Researcher: The target is the HMA domain-containing protein from Sulfodiicoccus acidiphilus: MSEFRAELTVTDVTCDRCARRVEEALKSLEGVREVKVELLPSGRALVSLSLTRELGEDLIREALRNASAGTRHNYTILHYTVVG

The starting binder is a nanobody, numbered sequentially along its chain: QVQLVESGGGSVQAGGSLRLSCAASGSIALIPIVAWFRQAPGKGREGVAVIDVRERYADAVKGRFTISQDNAKNTLYLQMNSLKPEDTAMYYCAAAEKFYEFSFGTLGSIMDYWGQGTQVTVSS

Predicted starting complex, target first:
Amino acid sequence: MSEFRAELTVTDVTCDRCARRVEEALKSLEGVREVKVELLPSGRALVSLSLTRELGEDLIREALRNASAGTRHNYTILHYTVVG
Amino acid sequence: QVQLVESGGGSVQAGGSLRLSCAASGSIALIPIVAWFRQAPGKGREGVAVIDVRERYADAVKGRFTISQDNAKNTLYLQMNSLKPEDTAMYYCAAAEKFYEFSFGTLGSIMDYWGQGTQVTVSS
């Protein structure tokens, strides 16, 4: 069984509602098992993903873009790392 | 290209407070690593505080200084409380466009942009 982990730093994720939008958007992607979002004081969030397959950064970026659509926010990836 | 301009330096009595500002040309929210450095007379430039994933501080300032950023104003701040004569230095803001692993000892080597500096003088 393959298992992958990814970590992202995402900017413009500033409140609990933003954190929920990010979590929901990423959980809906095929291959995502678990999403943990930690809000940081700088207006960033640390997002940890447990995955059953590698996900391309482009797929994650589009999901975040869609999650911020219609809001005052633009959830943008500052750094993306696949661990394992 | 990012231009950085510090302000808010000055003279203050020991125990006092100052807030330094660093205005960035462009969106500071998109800059992966932003930091404050200082250089005391006769010493090398040293990292003071940094934001990458989290806020981190040099041991000498932990609990007294707070780094923060206001993304709407494209400004990085350093709130300095309980100032000591040992805090007297030229203070610089700096930014890196790429994320790298670092320690405070290597932080300067990854910075792409530097401000001109603002003087902080703390008298007894």

Where does it sit?

Modeller: The site spans target strand residues T9, T11, E38, L40, G43, R44, L46, T76, L78 and H79, and loop residues D12, P41, S42 and N74. Every structure and outcome here is computed, not measured.

Researcher: In the binder's CDR3, E97 has no steady contact and F99 rests against target H79. Is E97->D + F99->S a predicted gain in affinity?

Modeller: Yes, predicted affinity improves, making this the incumbent. S99 both touches and hydrogen-bonds to H79, and the backbones of binder P32 and D52 now bond to it too. D97 makes no steady contact. A small polar side chain may let the loops close around the histidine, though neither substitution is isolated.

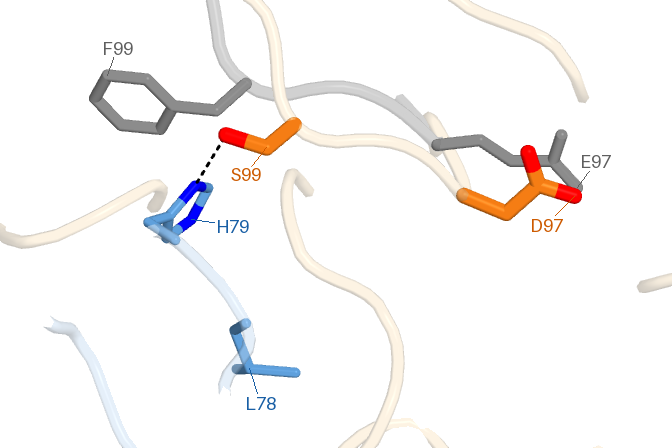
E97->D + F99->S near target L78 and H79, with old side chains gray, new ones orange and target residues blue. Throughout, dashed lines are the polar contacts of just the one model drawn; the description keeps to bonds found in a majority of the models.

Researcher: Binder L30 lies against target T76, I33 grazes H79, R54 forms a salt bridge with E38, and S99 bonds to H79. True or false: L30->D + I33->L + R54->N + S99->G would outperform the incumbent.

Modeller: False, it is predicted to fall far behind, with no reliable pose. Removing the salt bridge, the serine hydroxyl or the hydrophobic side chain at 30 could each contribute.

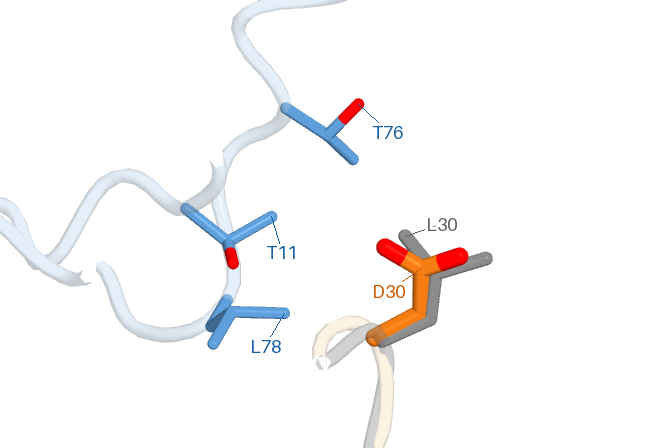
L30->D laid onto the earlier pose, with target T11, T76 and L78.

Researcher: V53, in CDR2, and S99 both touch target H79. Would V53->L + S99->V be worth keeping?

Modeller: No, predicted binding declines sharply, and the placement becomes uncertain. Leucine adds bulk and valine cannot make serine's side-chain hydrogen bond, so either might be responsible.

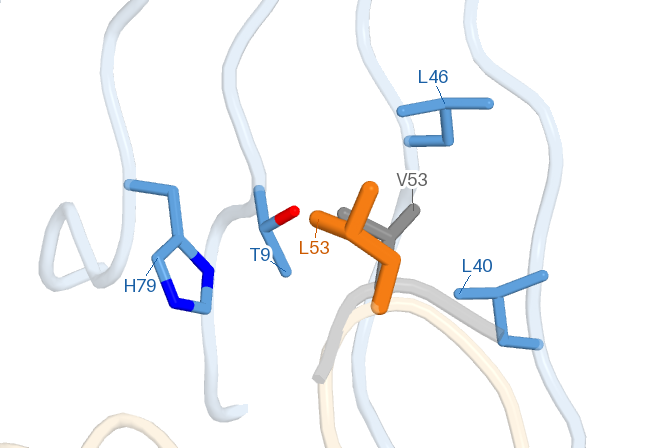
V53->L with target T9, L40, L46 and H79.

Researcher: Binder F102 has no steady contact, while S99 holds target H79. Is it correct that S99->F + F102->Y outperforms the incumbent?

Modeller: Incorrect; it is expected to do far worse, and no dependable pose emerges. Restoring phenylalanine removes the hydroxyl that bonds to H79, a plausible cause, although Y102 may share the blame.

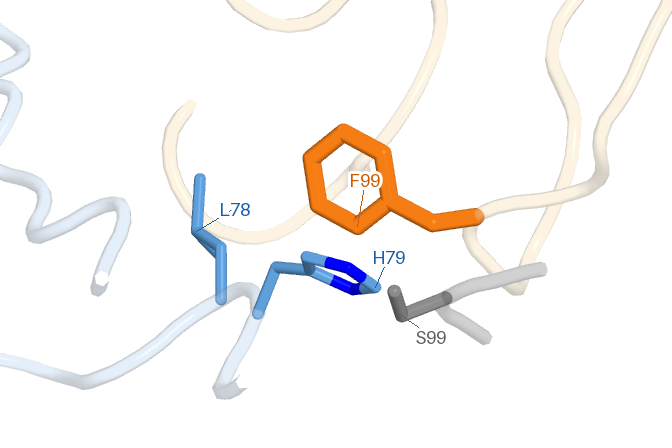
S99->F with target L78 and H79.

Researcher: L30, in CDR1, leans on target T76. Is L30->F a gain-of-affinity substitution?

Modeller: Yes, predicted affinity rises greatly, and this becomes the incumbent. F30 covers target T11, D12, N74 and T76, while binder P32 settles against L78. The broad ring probably covers this patch better than leucine does. Even polar residues such as threonine offer carbon surfaces for packing.

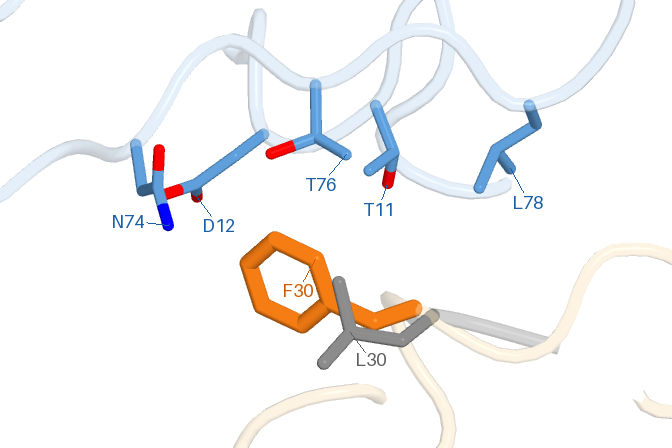
L30->F with target T11, D12, N74, T76 and L78.

Researcher: Next door, A29 hydrogen-bonds through its backbone to target T11. True or false: A29->Q would beat the incumbent.

Modeller: False, it underperforms badly in the prediction. Q29 keeps the backbone bond, but binder F30 loses touch with target D12. That small difference does not clearly explain the drop.

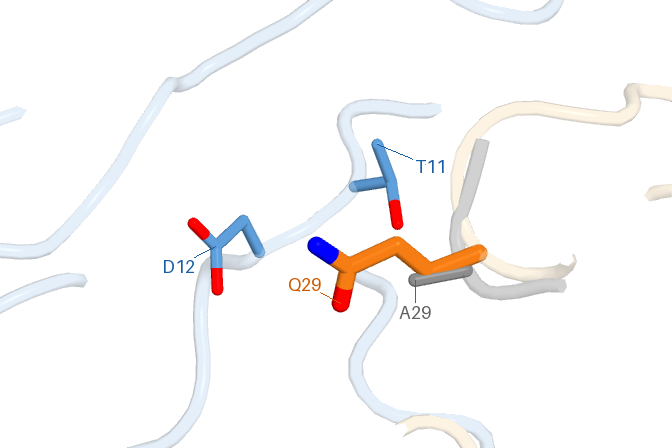
A29->Q with target T11 and D12.

Researcher: With A29 bonded to target T11 and R54 paired with E38, would A29->L + R54->W be worth adopting?

Modeller: No, modelled binding falls steeply, leaving no trustworthy pose. Tryptophan cannot form the salt bridge, which may account for it, but leucine's contribution is unknown.

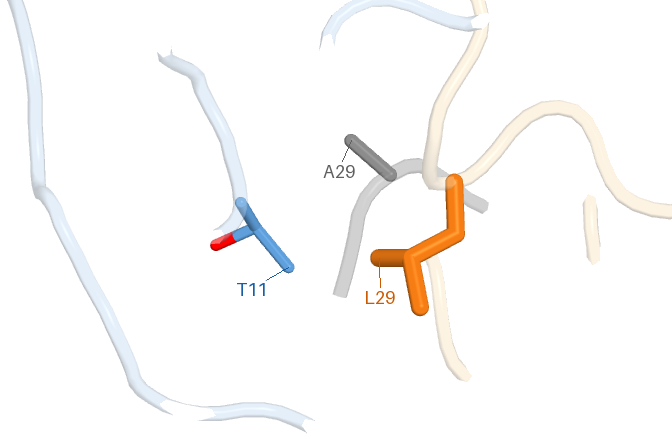
A29->L with target T11.

Researcher: Binder I31 makes a backbone hydrogen bond to target R44. Is it correct that I31->L outperforms the incumbent?

Modeller: Incorrect; predicted performance is on par, so the incumbent stays. L31 makes the same bond, which presumably depends little on which of these similar side chains is attached.

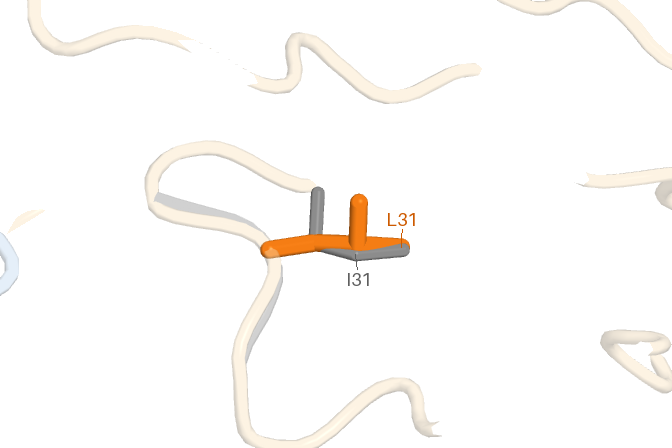
I31->L, with no target residue close enough to be drawn.

Researcher: Binder V53 now just brushes target T9, L40, R44, L46 and H79. Does V53->L alone gain affinity?

Modeller: No, it greatly reduces predicted affinity, and the binder has no convincing placement. Valine's light contacts may mark a tight pocket with little room to spare. Leucine could therefore explain the earlier decline with S99->V by itself.

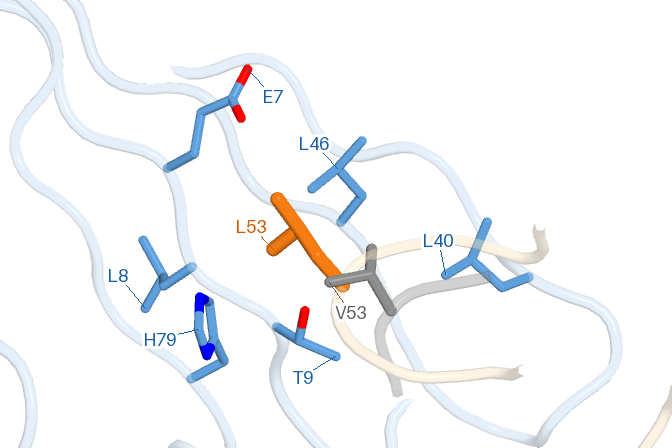
V53->L with target E7, L8, T9, L40, L46 and H79.

Researcher: Binder F30 covers the target's T76 patch, P32 bonds to R44 and H79 and touches L78, and I33 and S99 both meet H79. True or false: F30->Y + P32->L + I33->T + S99->K would outperform the incumbent.

Modeller: False, it is computed to be far weaker, without a reliable pose. Three substitutions alter the surroundings of H79 at once, so this says little about tyrosine at 30.

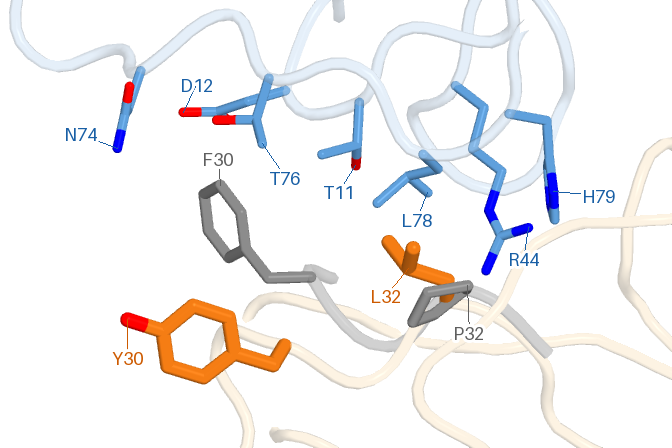
F30->Y + P32->L laid onto the earlier pose, with target T11, R44, T76, L78 and H79.

Researcher: Back at V53, with its light contacts around target L40 and L46, would V53->M be worth keeping?

Modeller: No, predicted binding declines heavily. M53 reaches target E7, L8 and H79, but binder F30 loses D12 and N74. As with leucine, the longer side chain may not fit without shifting the binder, so added contacts need not help.

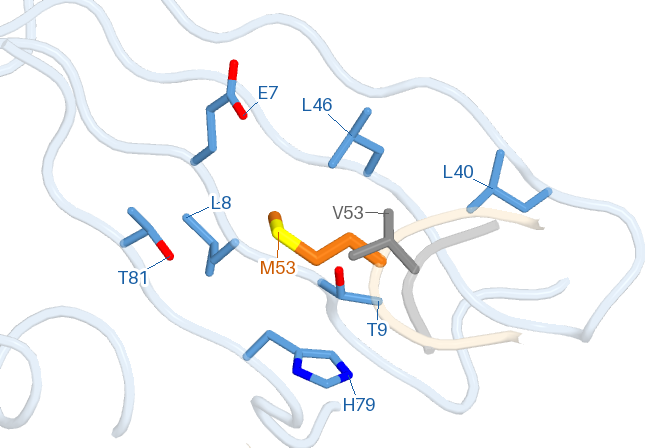
V53->M with target E7, L8, T9, L40, L46 and H79.

Researcher: Binder A29 and I31 make backbone bonds to target T11 and R44, while Y100 and S103 in CDR3 have no steady contact. Is it correct that A29->Q + I31->L + Y100->R + S103->T outperforms the incumbent?

Modeller: Correct; it is predicted to do better and takes over as incumbent. Both backbone bonds persist, R100 and T103 make no steady contact, and F30 loses target D12. The contacts do not explain the gain. Since Q29 alone is strongly unfavorable and L31 neutral, the CDR3 substitutions or the combination may matter. Losing D12 also looks insufficient to explain Q29's earlier result.

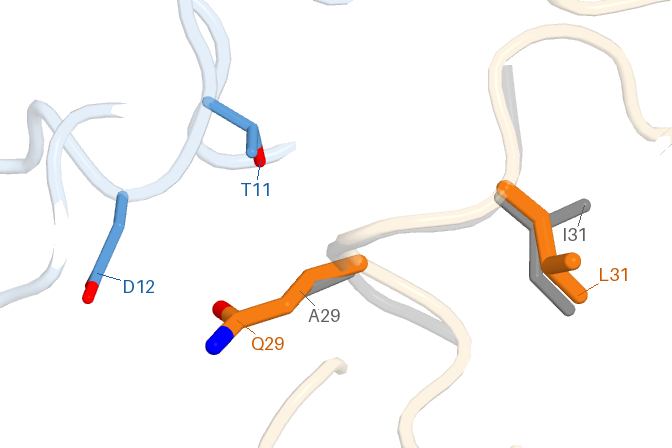
A29->Q + I31->L with target T11 and D12.

Researcher: Binder P32 bonds to target R44 and H79 and rests on L78, and S99 bonds to H79. Is P32->D + S99->H a gain in affinity?

Modeller: No, expected affinity drops sharply, and the pose is unresolved. Aspartate gives up proline's rigidity and puts a charge beside hydrophobic L78, while histidine may crowd H79. Their effects cannot be separated.

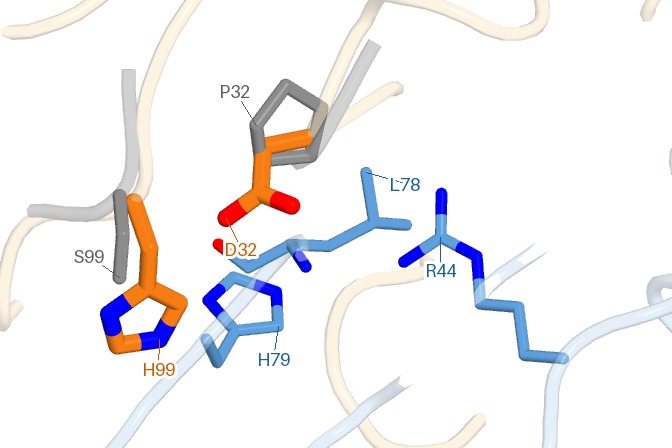
P32->D + S99->H laid onto the earlier pose, with target R44, L78 and H79.

Researcher: Binder I33 sits against target H79. True or false: I33->S would outperform the incumbent.

Modeller: False, it trails far behind in the prediction. S33 hardly reaches H79, and binder P32 comes away from target L78. Isoleucine's bulk likely supports both the histidine and the neighboring loop.

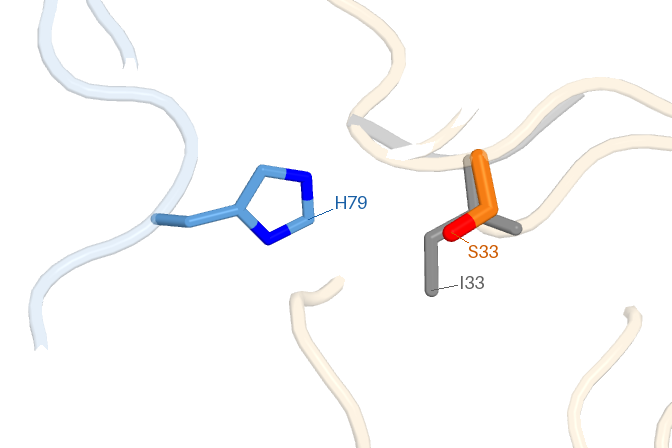
I33->S with target H79.

Researcher: Given P32's hold on target R44, L78 and H79, and S99's bond to H79, would P32->A + S99->Y be worth adopting?

Modeller: No, modelled binding is much poorer. A32 retains only the R44 bond, and Y99 touches H79 without bonding. Binder I33 and D52 lose their H79 contacts too. A looser CDR1, a bulky ring at 99, or both could unravel this network.

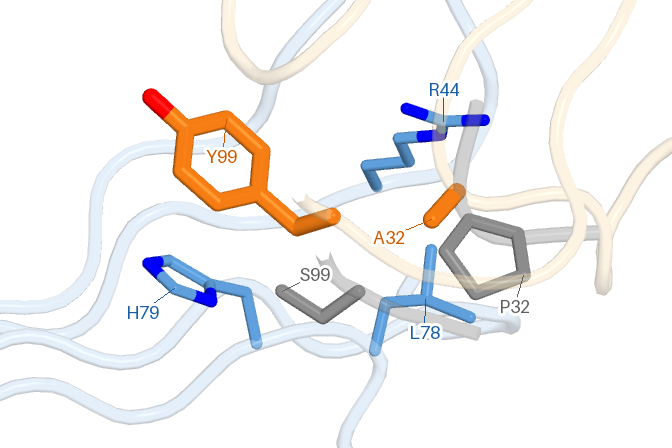
P32->A + S99->Y with target R44, L78 and H79.

Researcher: Binder R54 forms the salt bridge to target E38. Is it correct that R54->K outperforms the incumbent?

Modeller: Incorrect; it is predicted to be far worse, with no credible pose. Lysine keeps the charge, so arginine's reach and its flat guanidinium group, able to make paired hydrogen bonds, probably matter. That also fits the variants carrying asparagine or tryptophan here.

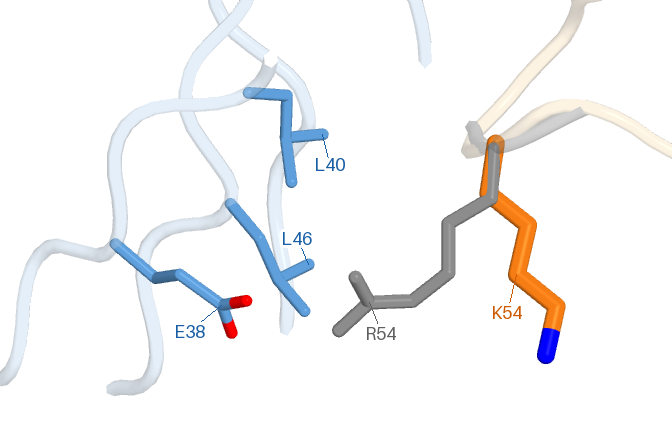
R54->K laid onto the earlier pose, with target E38, L40 and L46.

Researcher: Which design comes out best?

Modeller: The one carrying A29->Q + L30->F + I31->L + E97->D + F99->S + Y100->R + S103->T. Its interface is confidently modelled, and its predicted binding far exceeds the starting design's: QVQLVESGGGSVQAGGSLRLSCAASGSIQFLPIVAWFRQAPGKGREGVAVIDVRERYADAVKGRFTISQDNAKNTLYLQMNSLKPEDTAMYYCAAADKSREFTFGTLGSIMDYWGQGTQVTVSS

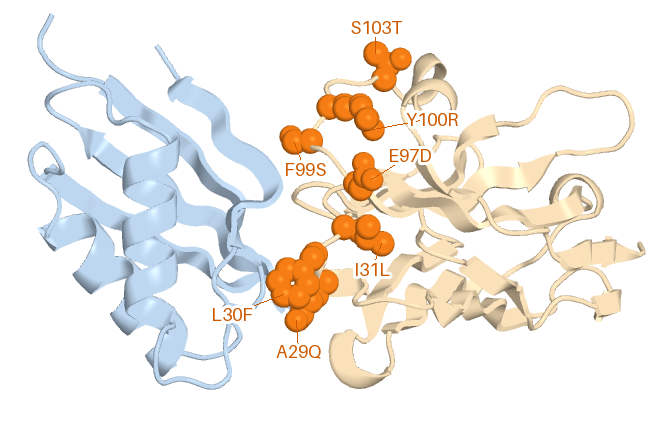
The whole final complex, target pale blue and binder pale orange, with side chains that differ from the start as orange spheres.

Researcher: What does this target want from a binder?

Modeller: The predictions favor surrounding target H79 with backbone bonds from binder P32 and D52, hydrophobic bulk from I33, and a small hydrogen-bonding serine at 99. Proline at 32 also packs against target L78, although neither 32 nor 99 is varied alone. They favor phenylalanine at 30 over target T11, N74 and T76, compact valine at 53, and arginine at 54 facing E38.

Binder positions 29, 31, 32 and 52 supply backbone bonds to target T11 or R44, and framework Q69 and N71 meet S42. Position 31 accepts isoleucine or leucine, whereas glutamine at 29 depends on its context. The predictions disfavor lengthening 53, shrinking 33 to serine and replacing R54 even with lysine, and, less certainly, losing the proline at 32 or the serine at 99.